# Minibinder substitutions against 8-oxo-dGTP diphosphatase

The target was 8-oxo-dGTP diphosphatase from Candidatus Hamiltonella defensa.

Target sequence: MKEVKKIDVAIGIIQDTQKKIFITQRHKNVHFAGFWEFPGGKIEKNETPDIALARELFEETRITIRSASLLQMKKEIHDDLITCLYFYLVEKWEGEPCGYEGQKGKWINKSELSALRFPPANDSVIATLLLQK

Starting binder sequence: DEEARLIEQDERLLIVAFYDDDGRPPRRFVVAVELDGGDIVNAYFATEADARRFYRRLRRVARRDPSLEAIEAFLEEAIREGEVDPEAFELIRR

A model of the two together, with the target as the first chain:
């Protein structure tokens, strides 16, 4: 039996040609209720991060990715859980992003990210986006 | 209530404070710098004073030489001096 559990997560920073970012709001009845987040989810067994990203973004926002690049990978260690977060910059897609699972979604300027609450795991990527406004 | 607050900014550097739900002191400060070539270094601090000290030192180095080599050398020195926790920074390649 393994003592340490590992979860990998693929996350999409959907950026349009005006450098706005698409974000969604977490539902009221979950952990971090009302916080904003970038679309994404767990990478399944036998999935590569890019495949998981495409699946999760389609499920959550109804876009089909045409171009994505790895922006940042962040390892988080909490007790006996190791989480690897793969943040992808998504610059080309088909469709219009929306909160397809019923969550609120919106486009914002990068400079406005500091005015919104995100789970702490996003601190690094938010600092990066604020720097590159 | 601010959720994140931009404390200081230069052409290629910034400090951001991040807050918790009831965050009366910030949970952390991030100093970020963009290098030549587009790579980014983030360094984390518990206090504004430490973040500002690091920011000023980093800015001086980066103005002279924003290359990855120069910044890595600076980080090694800062770690050796105890200014930066070796687990509290990251390099983001572009």
């Amino acid at each position: 039996m393994k003592e340490v559990k590992k979860i990998d997560v693929a996350i999409g920073i959907i950026q349009d040609t005006q450098k706005k970012i698409f974000i969604t709001q977490r539902h009221k009845n979950v952990h971090f209720a009302g916080f904003w987040e970038f679309p994404g989810g767990k990478i399944e067994k036998n999935e590569t991060p890019d495949i998981a990203l495409a699946r999760e973004l389609f499920e959550e926002t109804r876009i089909t990715i045409r171009s994505a690049s790895l922006l940042q990978m962040k390892k988080e260690i909490h007790d006996d859980l190791i989480t690897c977060l793969y943040f992808y910059l998504v610059e080309k897609w088909e469709g219009e992003p929306c909160g397809y699972e019923g969550q609120k979604g919106k486009w914002i300027n990068k400079s406005e990210l500091s005015a919104l609450r995100f789970p702490p795991a996003n601190d690094s990527v938010i600092a990066t986006l604020l720097l590159q406004k | 209530d601010e959720e994140a607050r931009l404390i200081e900014q230069d052409e290629r550097l910034l400090i951001v404070a991040f807050y918790d739900d009831d965050g009366r002191p910030p949970r952390r400060f991030v100093v970020a710098v963009e290098l030549d070539g587009g790579d980014i270094v983030n360094a984390y601090f518990a206090t504004e004073a430490d973040a500002r000290r690091f920011y000023r030192r980093l800015r001086r180095v980066a103005r002279r030489d924003p290359s990855l080599e120069a910044i890595e050398a600076f980080l090694e020195e800062a770690i050796r001096e105890g200014e930066v926790d070796p687990e509290a920074f990251e390099l983001i390649r572009r």

All structures and outcomes here were predicted by computer, and none was tested in the laboratory.

## The binder's first strand and the target's D123–L131 stretch

The binder substitution A4->M was predicted to be tolerated, with no real gain over the template (the best design so far, here the starting binder). A4 had rested against target S114 and made a backbone-to-backbone hydrogen bond with it. Methionine reached further, adding contact with target L113 and I126, but the hydrogen bond was gone. These effects may have cancelled, and A4 was kept.

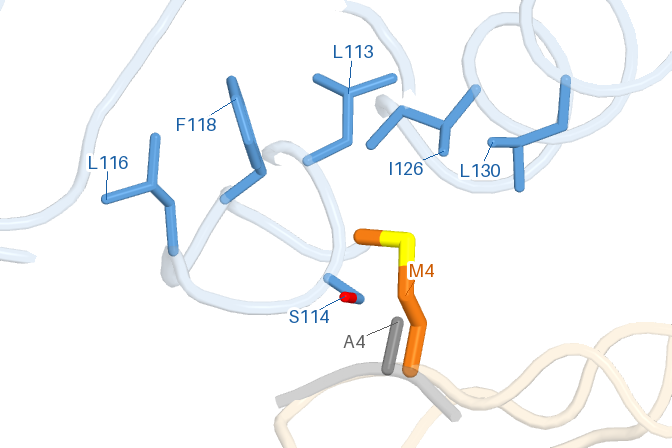
Binder A4->M near target L113, S114 and I126, with the old side chain in gray, the new one in orange and target residues in blue. Dashes in these pictures mark polar contacts in a single prediction; the text follows the consensus of the predictions, so the two can differ.

The mutant combining F18->Y and R28->K was strongly disfavored by the calculation. In the template, binder F18 lay against target D123 and I126, while binder R28 formed a salt bridge with D123 and sat near the like charge of target K74. The mutant had no reliable binding mode. A hydroxyl may fit poorly at the tip of the ring, or lysine may be a poor stand-in for arginine's broad charged group. Neither was tested alone, and both were dropped.

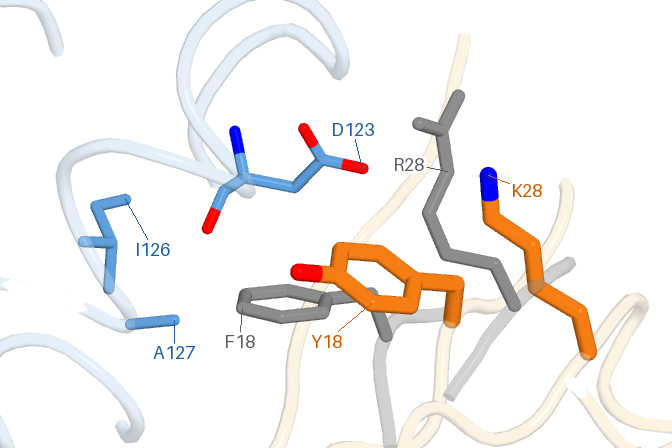
Binder F18->Y and R28->K, with target D123, I126 and A127.

L6->I was predicted to be advantageous, and this mutant became the template. Neither side chain held a consistent contact with the target. Elsewhere, binder E3 gained a backbone hydrogen bond to target S114, and binder V16 and F18 both reached target A127. Beta-branched residues such as isoleucine suit strands, so the substitution may have steadied the first strand and helped indirectly.

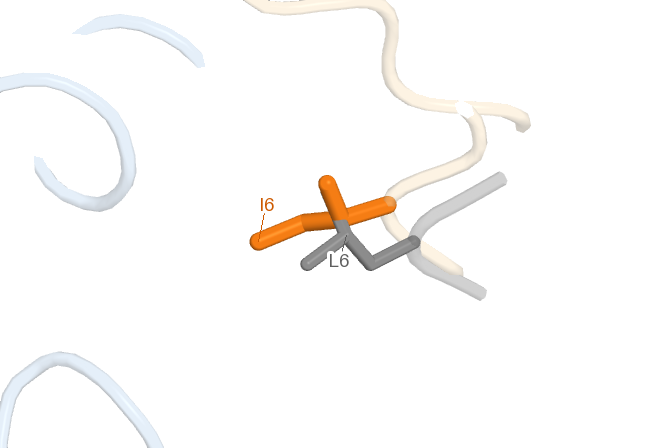
Binder L6->I, with no target residue near enough to be drawn.

## Target Q72, S114 and the patch around I126 and L131

Together, A32->S, P86->F and I92->A were expected to hurt badly. Binder A32 had only grazed target L131, P86 lay in a loop with no lasting target contact, and I92 had leaned on target Q72. No dependable complex was predicted afterwards. Shortening I92 plausibly removed useful packing, but a more polar strand residue or the loss of a loop-stiffening proline could also have disturbed the binder. None was retained.

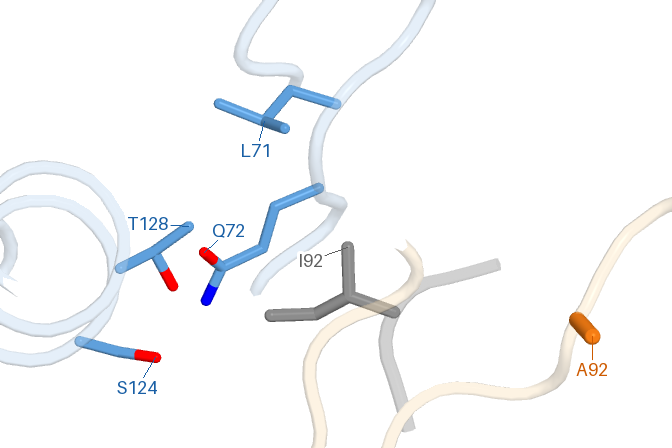
Binder I92->A near target L71 and Q72, with the mutant superimposed on the template's pose.

The calculation heavily disfavored A4->E with F18->D, and the template stood. Binder A4 had held target S114, and the ring of F18 had covered target D123, I126 and A127. The mutant could not be placed with confidence. Aspartate at position 18 would strip nonpolar cover from this patch and bring a negative charge near target D123, a likely cause, although E4 may have contributed.

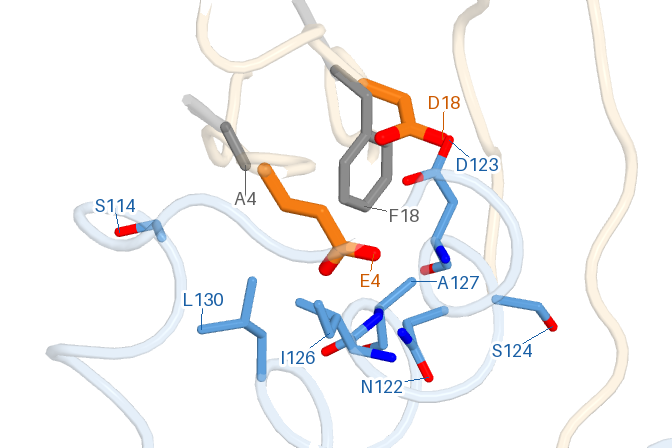
Binder F18->D and A4->E near target S114, D123, I126 and A127, with the mutant superimposed on the template's pose.

A mutant carrying R5->L, F18->D and V84->L was predicted to be very damaging and was discarded. Binder R5 and V84 had no regular target partners, so only the F18 substitution altered an established contact. Again no trustworthy pose emerged. The same result with different companions pointed toward F18->D, without isolating it.

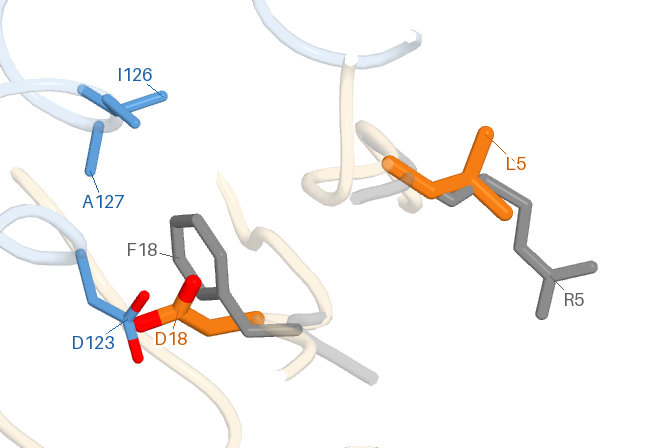
Binder F18->D and R5->L, with target D123, I126 and A127 and the mutant superimposed on the template's pose.

On its own, L14->R was predicted to be severely harmful. Binder L14, on the second strand, had nestled against target L130 and L131, and with arginine there the binding mode became uncertain. Those leucines offer nothing to compensate a charge, so the position probably needs a nonpolar side chain. Leucine stayed.

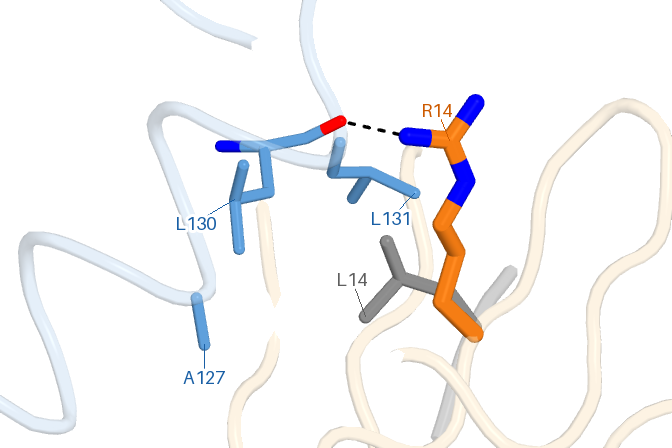
Binder L14->R beside target A127, L130 and L131.

## The binder's tail and fourth strand

R93->L was expected to be harmless but no help, and was not adopted. In the binder's C-terminal tail, R93 had just brushed target L70 and L71. Leucine brushed only L70, and binder F18 lost touch with target A127. The tail seemed too loosely engaged for a hydrophobic residue to pay off.

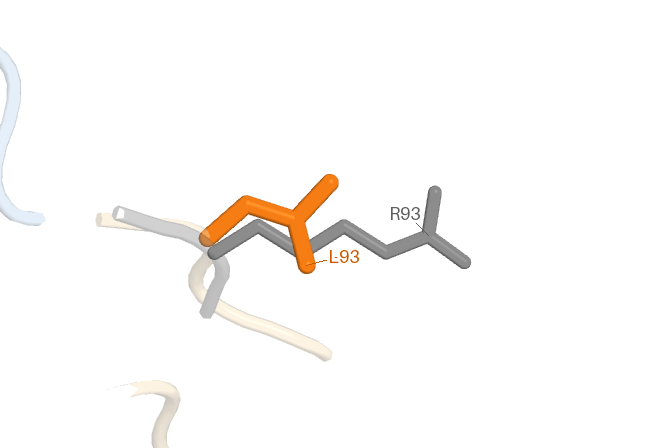
Binder R93->L, with no target residue within drawing distance.

The pair A43->V and R93->N was favored by the calculation and gave the new template. Position 43, on the binder's fourth strand, had no stable target contact before or after, and N93 gave up the arginine's faint ones. The third strand's contacts shifted: binder R28 met target P120 and V30 met target D123, while binder R27 let go of both. Binder F18 also left target A127. These exchanges did not clearly explain the gain, though valine may have stabilized its strand.

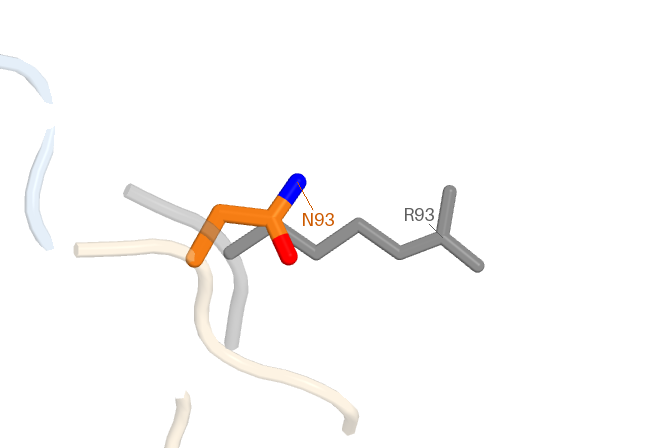
Binder R93->N, which had no target residue close enough to show.

V33->I with Y44->F was predicted to be tolerated, leaving the template unchanged. Binder position 33 skimmed target L131 with either residue. Binder Y44 had hydrogen-bonded to target K74 and S124; phenylalanine, lacking the hydroxyl, kept only the packing against S124. Meanwhile binder R27 recovered target P120 and D123, as R28 and V30 lost their recent gains. The tyrosine's hydrogen bonds appeared dispensable in this combination.

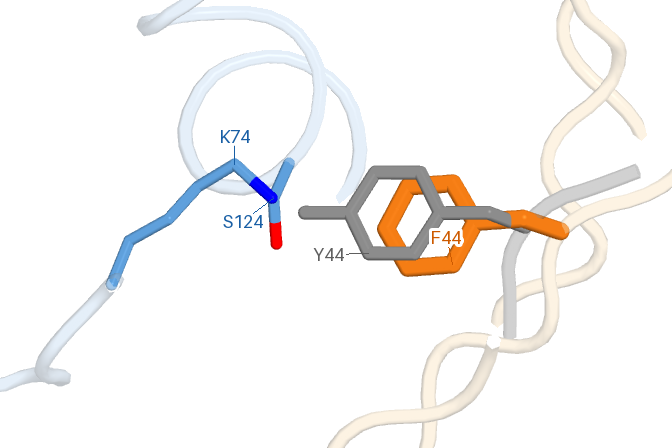
Binder Y44->F next to target K74 and S124.

## The binder's termini, its loops and the target's S114–P120 segment

E3->F was expected to help, and it was carried forward. Binder E3 had made a backbone hydrogen bond with target S114, lain along target A115, L116 and R117, and formed a salt bridge with R117. Phenylalanine kept everything but the salt bridge. A broad ring covering this segment, including the arginine's aliphatic stem, was probably worth more than an exposed charge pair. Binder F18 also regained target A127, and binder R27 returned to target P120 and D123 in place of R28 and V30.

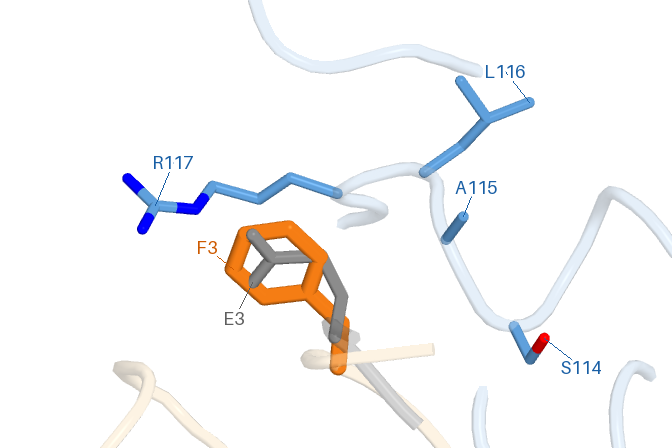
Binder E3->F along target S114, A115, L116 and R117.

Changing both ends of the binder, with D1->Q and R94->N, was predicted to be harmless, with no advantage. Position 1 went from glancing contact with target A115 to equally light contact with S114 and A115. Position 94 drifted from target S69 and L70 to L70 and L71, and binder F18 slipped off target A127. The termini apparently contributed little, and neither substitution was kept.

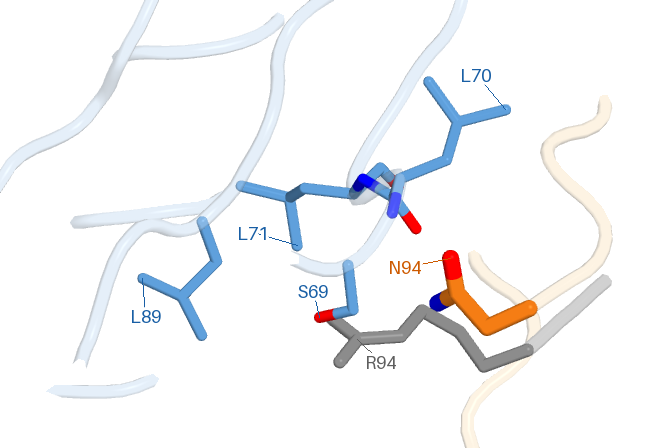
Binder R94->N near target S69, L70 and L71.

F3->T, D21->F and R28->E were together strongly disfavored, and all were rejected. Binder T3 hydrogen-bonded to the backbone of target L116 and still touched R117, but lost the S114 bond and much of the ring's packing. Binder F21 traded a salt bridge with target R117 for packing against target F35 and P120. At binder position 28, a salt bridge with target D123 became a close approach of like charges. That repulsion was a plausible cause, but any of the three could have mattered.

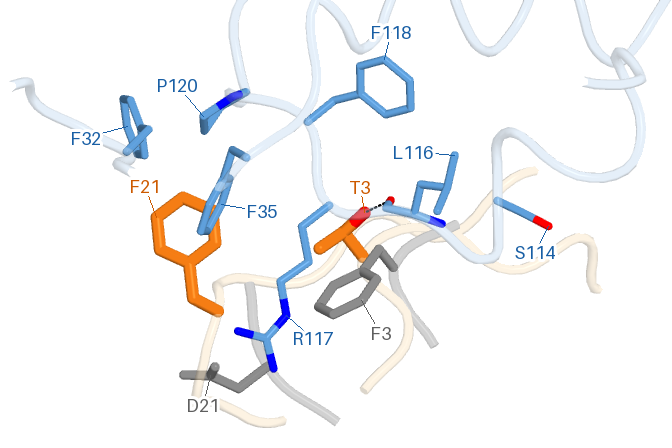
Binder F3->T and D21->F, with target F35, S114, L116, R117 and P120.

R12->G was predicted to be tolerated, without improving on the template, so R12 remained. This binder loop position lay at the fringe of target L131 with or without a side chain, suggesting that the arginine did little at the interface.

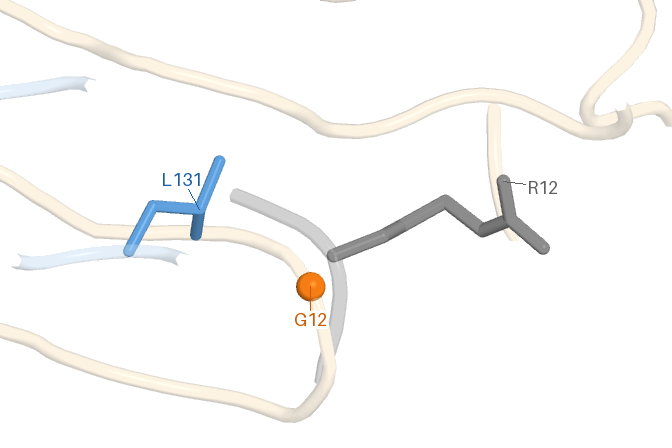
Binder R12->G near target L131.

The calculation neither favored nor disfavored R94->K, which was not taken forward. Binder R94 had made marginal contact with target S69 and L70, and lysine made none that persisted. This again suggested a peripheral role for the tail.

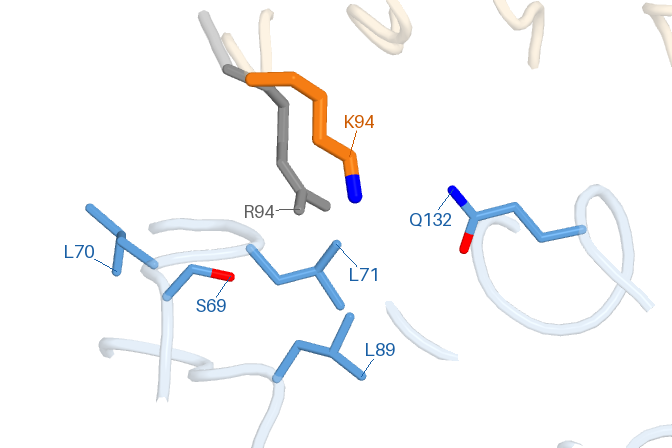
Binder R94->K, with target S69, L70 and L71.

F3->D was expected to hurt greatly, and phenylalanine was retained. The backbone hydrogen bond to target S114 and the packing along A115, L116 and R117 all disappeared, leaving only a light touch on S114. Binder F18 also lost target A127. Since glutamate had held these position 3 contacts, negative charge alone was an unlikely explanation. Aspartate was probably too short to lie along the segment, which would also fit the reduced contact of threonine.

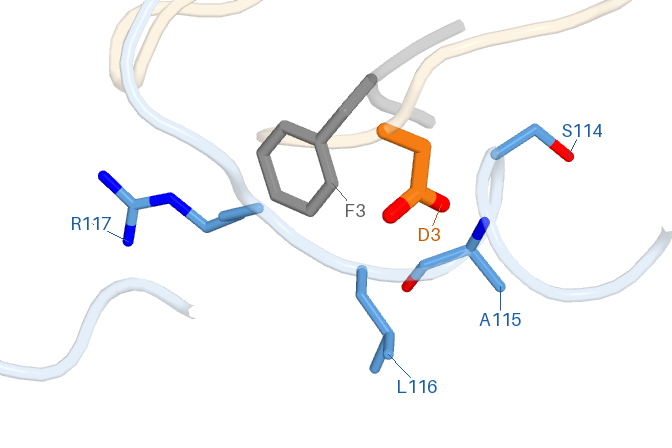
Binder F3->D beside target S114, A115, L116 and R117.

## The target surface from K74 to D123 and S124

R27->K was predicted to be harmless, though not helpful, and the template kept its arginine. Binder R27 had packed against target P120 and paired with D123, whereas lysine did neither. Binder R28 moved onto P120, V30 onto D123 and D21 onto target R117. These neighbors may have compensated, even though binder F18, N42 and D90's predecessor E90 lost their respective links to target A127, S124 and K74.

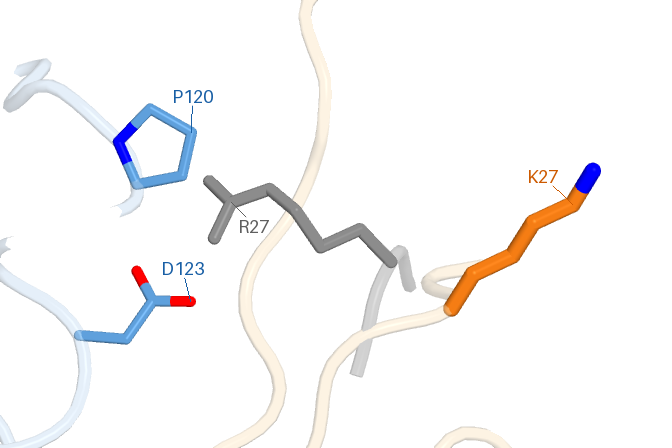
Binder R27->K near target P120 and D123.

The combination of V30->I, E90->D and N93->R was predicted to be advantageous and replaced the template. Binder V30 had touched only target A127, and the larger isoleucine spread over D123, S124 and A127. Binder D90 kept the salt bridge to target K74 and the hydrogen bond to S124, but lost glutamate's hydrogen bond to Q72 and its packing on K74. The restored R93 had no firm contact, and binder I40 picked up target Q132. Fuller packing at position 30 was an attractive explanation, but no mutant isolated it.

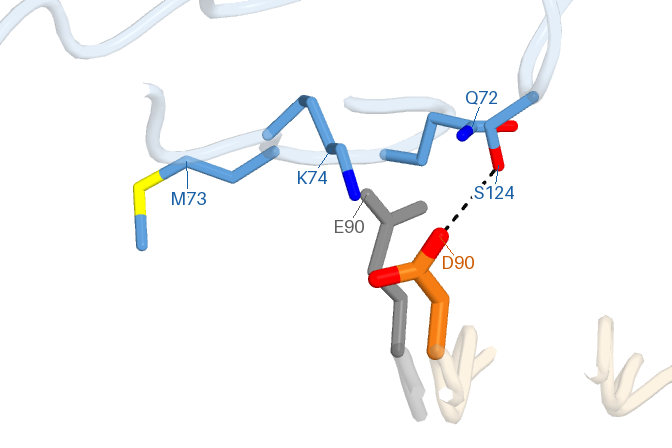
Binder E90->D, with target Q72, K74 and S124.

## Target S114–R117, L130 and L131

F3->K with L14->F was predicted to be highly damaging, and the template was kept. The long lysine preserved binder position 3's hydrogen bond to target S114 and its packing on A115 through R117. Binder F14 held target L131 but lost L130, neighboring V16 lost target A127 and L130, and binder R28 replaced R27 on target P120. The bulky ring may have wedged the second strand away from the target. However, placing lysine beside the positive target R117 could also have been costly.

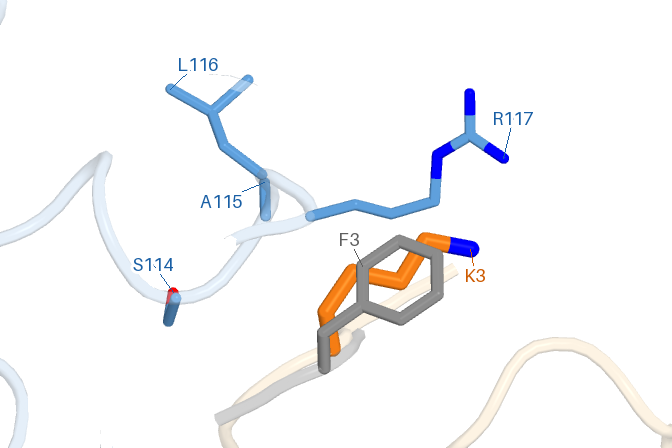
Binder F3->K along target S114, A115, L116 and R117.

## What the target wants from a binder

The best design overall carried E3->F, L6->I, V30->I, A43->V and E90->D, with position 93 back at its original arginine. The calculation favored it by a wide margin over the starting binder and gave it a confident interface.

Final binder sequence: DEFARIIEQDERLLIVAFYDDDGRPPRRFIVAVELDGGDIVNVYFATEADARRFYRRLRRVARRDPSLEAIEAFLEEAIREGEVDPEAFDLIRR

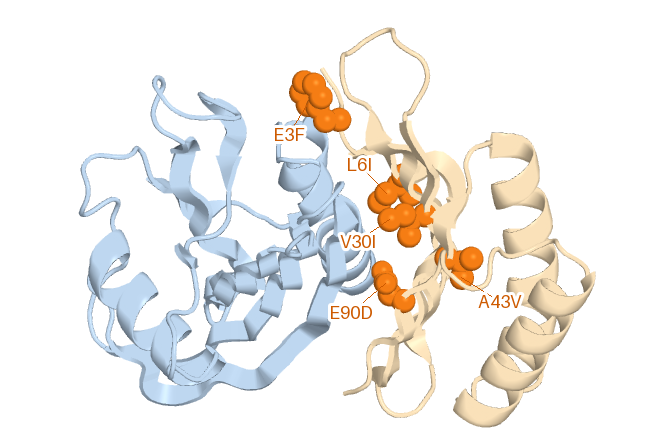
The final complex, with the target in pale blue, the binder in pale orange and side chains that differ from the start as orange spheres.

The predictions favored nonpolar cover across the target's helical stretch from D123 to L131. In the final model, binder I6, L14, V16, F18 and I30 supplied it. Leucine suited position 14, where arginine was strongly disfavored, as was a mutant containing phenylalanine. Every mutant that replaced F18 with tyrosine or aspartate fared badly, though each carried other substitutions.

At binder position 3, the predictions favored a large side chain lying along target A115 to R117, with a backbone hydrogen bond to S114. Phenylalanine did best, and the short aspartate was one to avoid.

Around this core, the favored design matched the target's charges. Binder R27 and R28 paired with target D123, binder D21 with target R117, and binder D90 with target K74, while binder N42 hydrogen-bonded to target S124 and T128. R27 and the Y44 hydroxyl appeared replaceable, whereas both mutants that altered R28 were disfavored, so an acid facing target D123 looked risky. Substitutions at binder positions 1, 12 and 94 made little predicted difference, while beta-branched residues at strand positions 6 and 43 accompanied gains, possibly by supporting the binder's fold.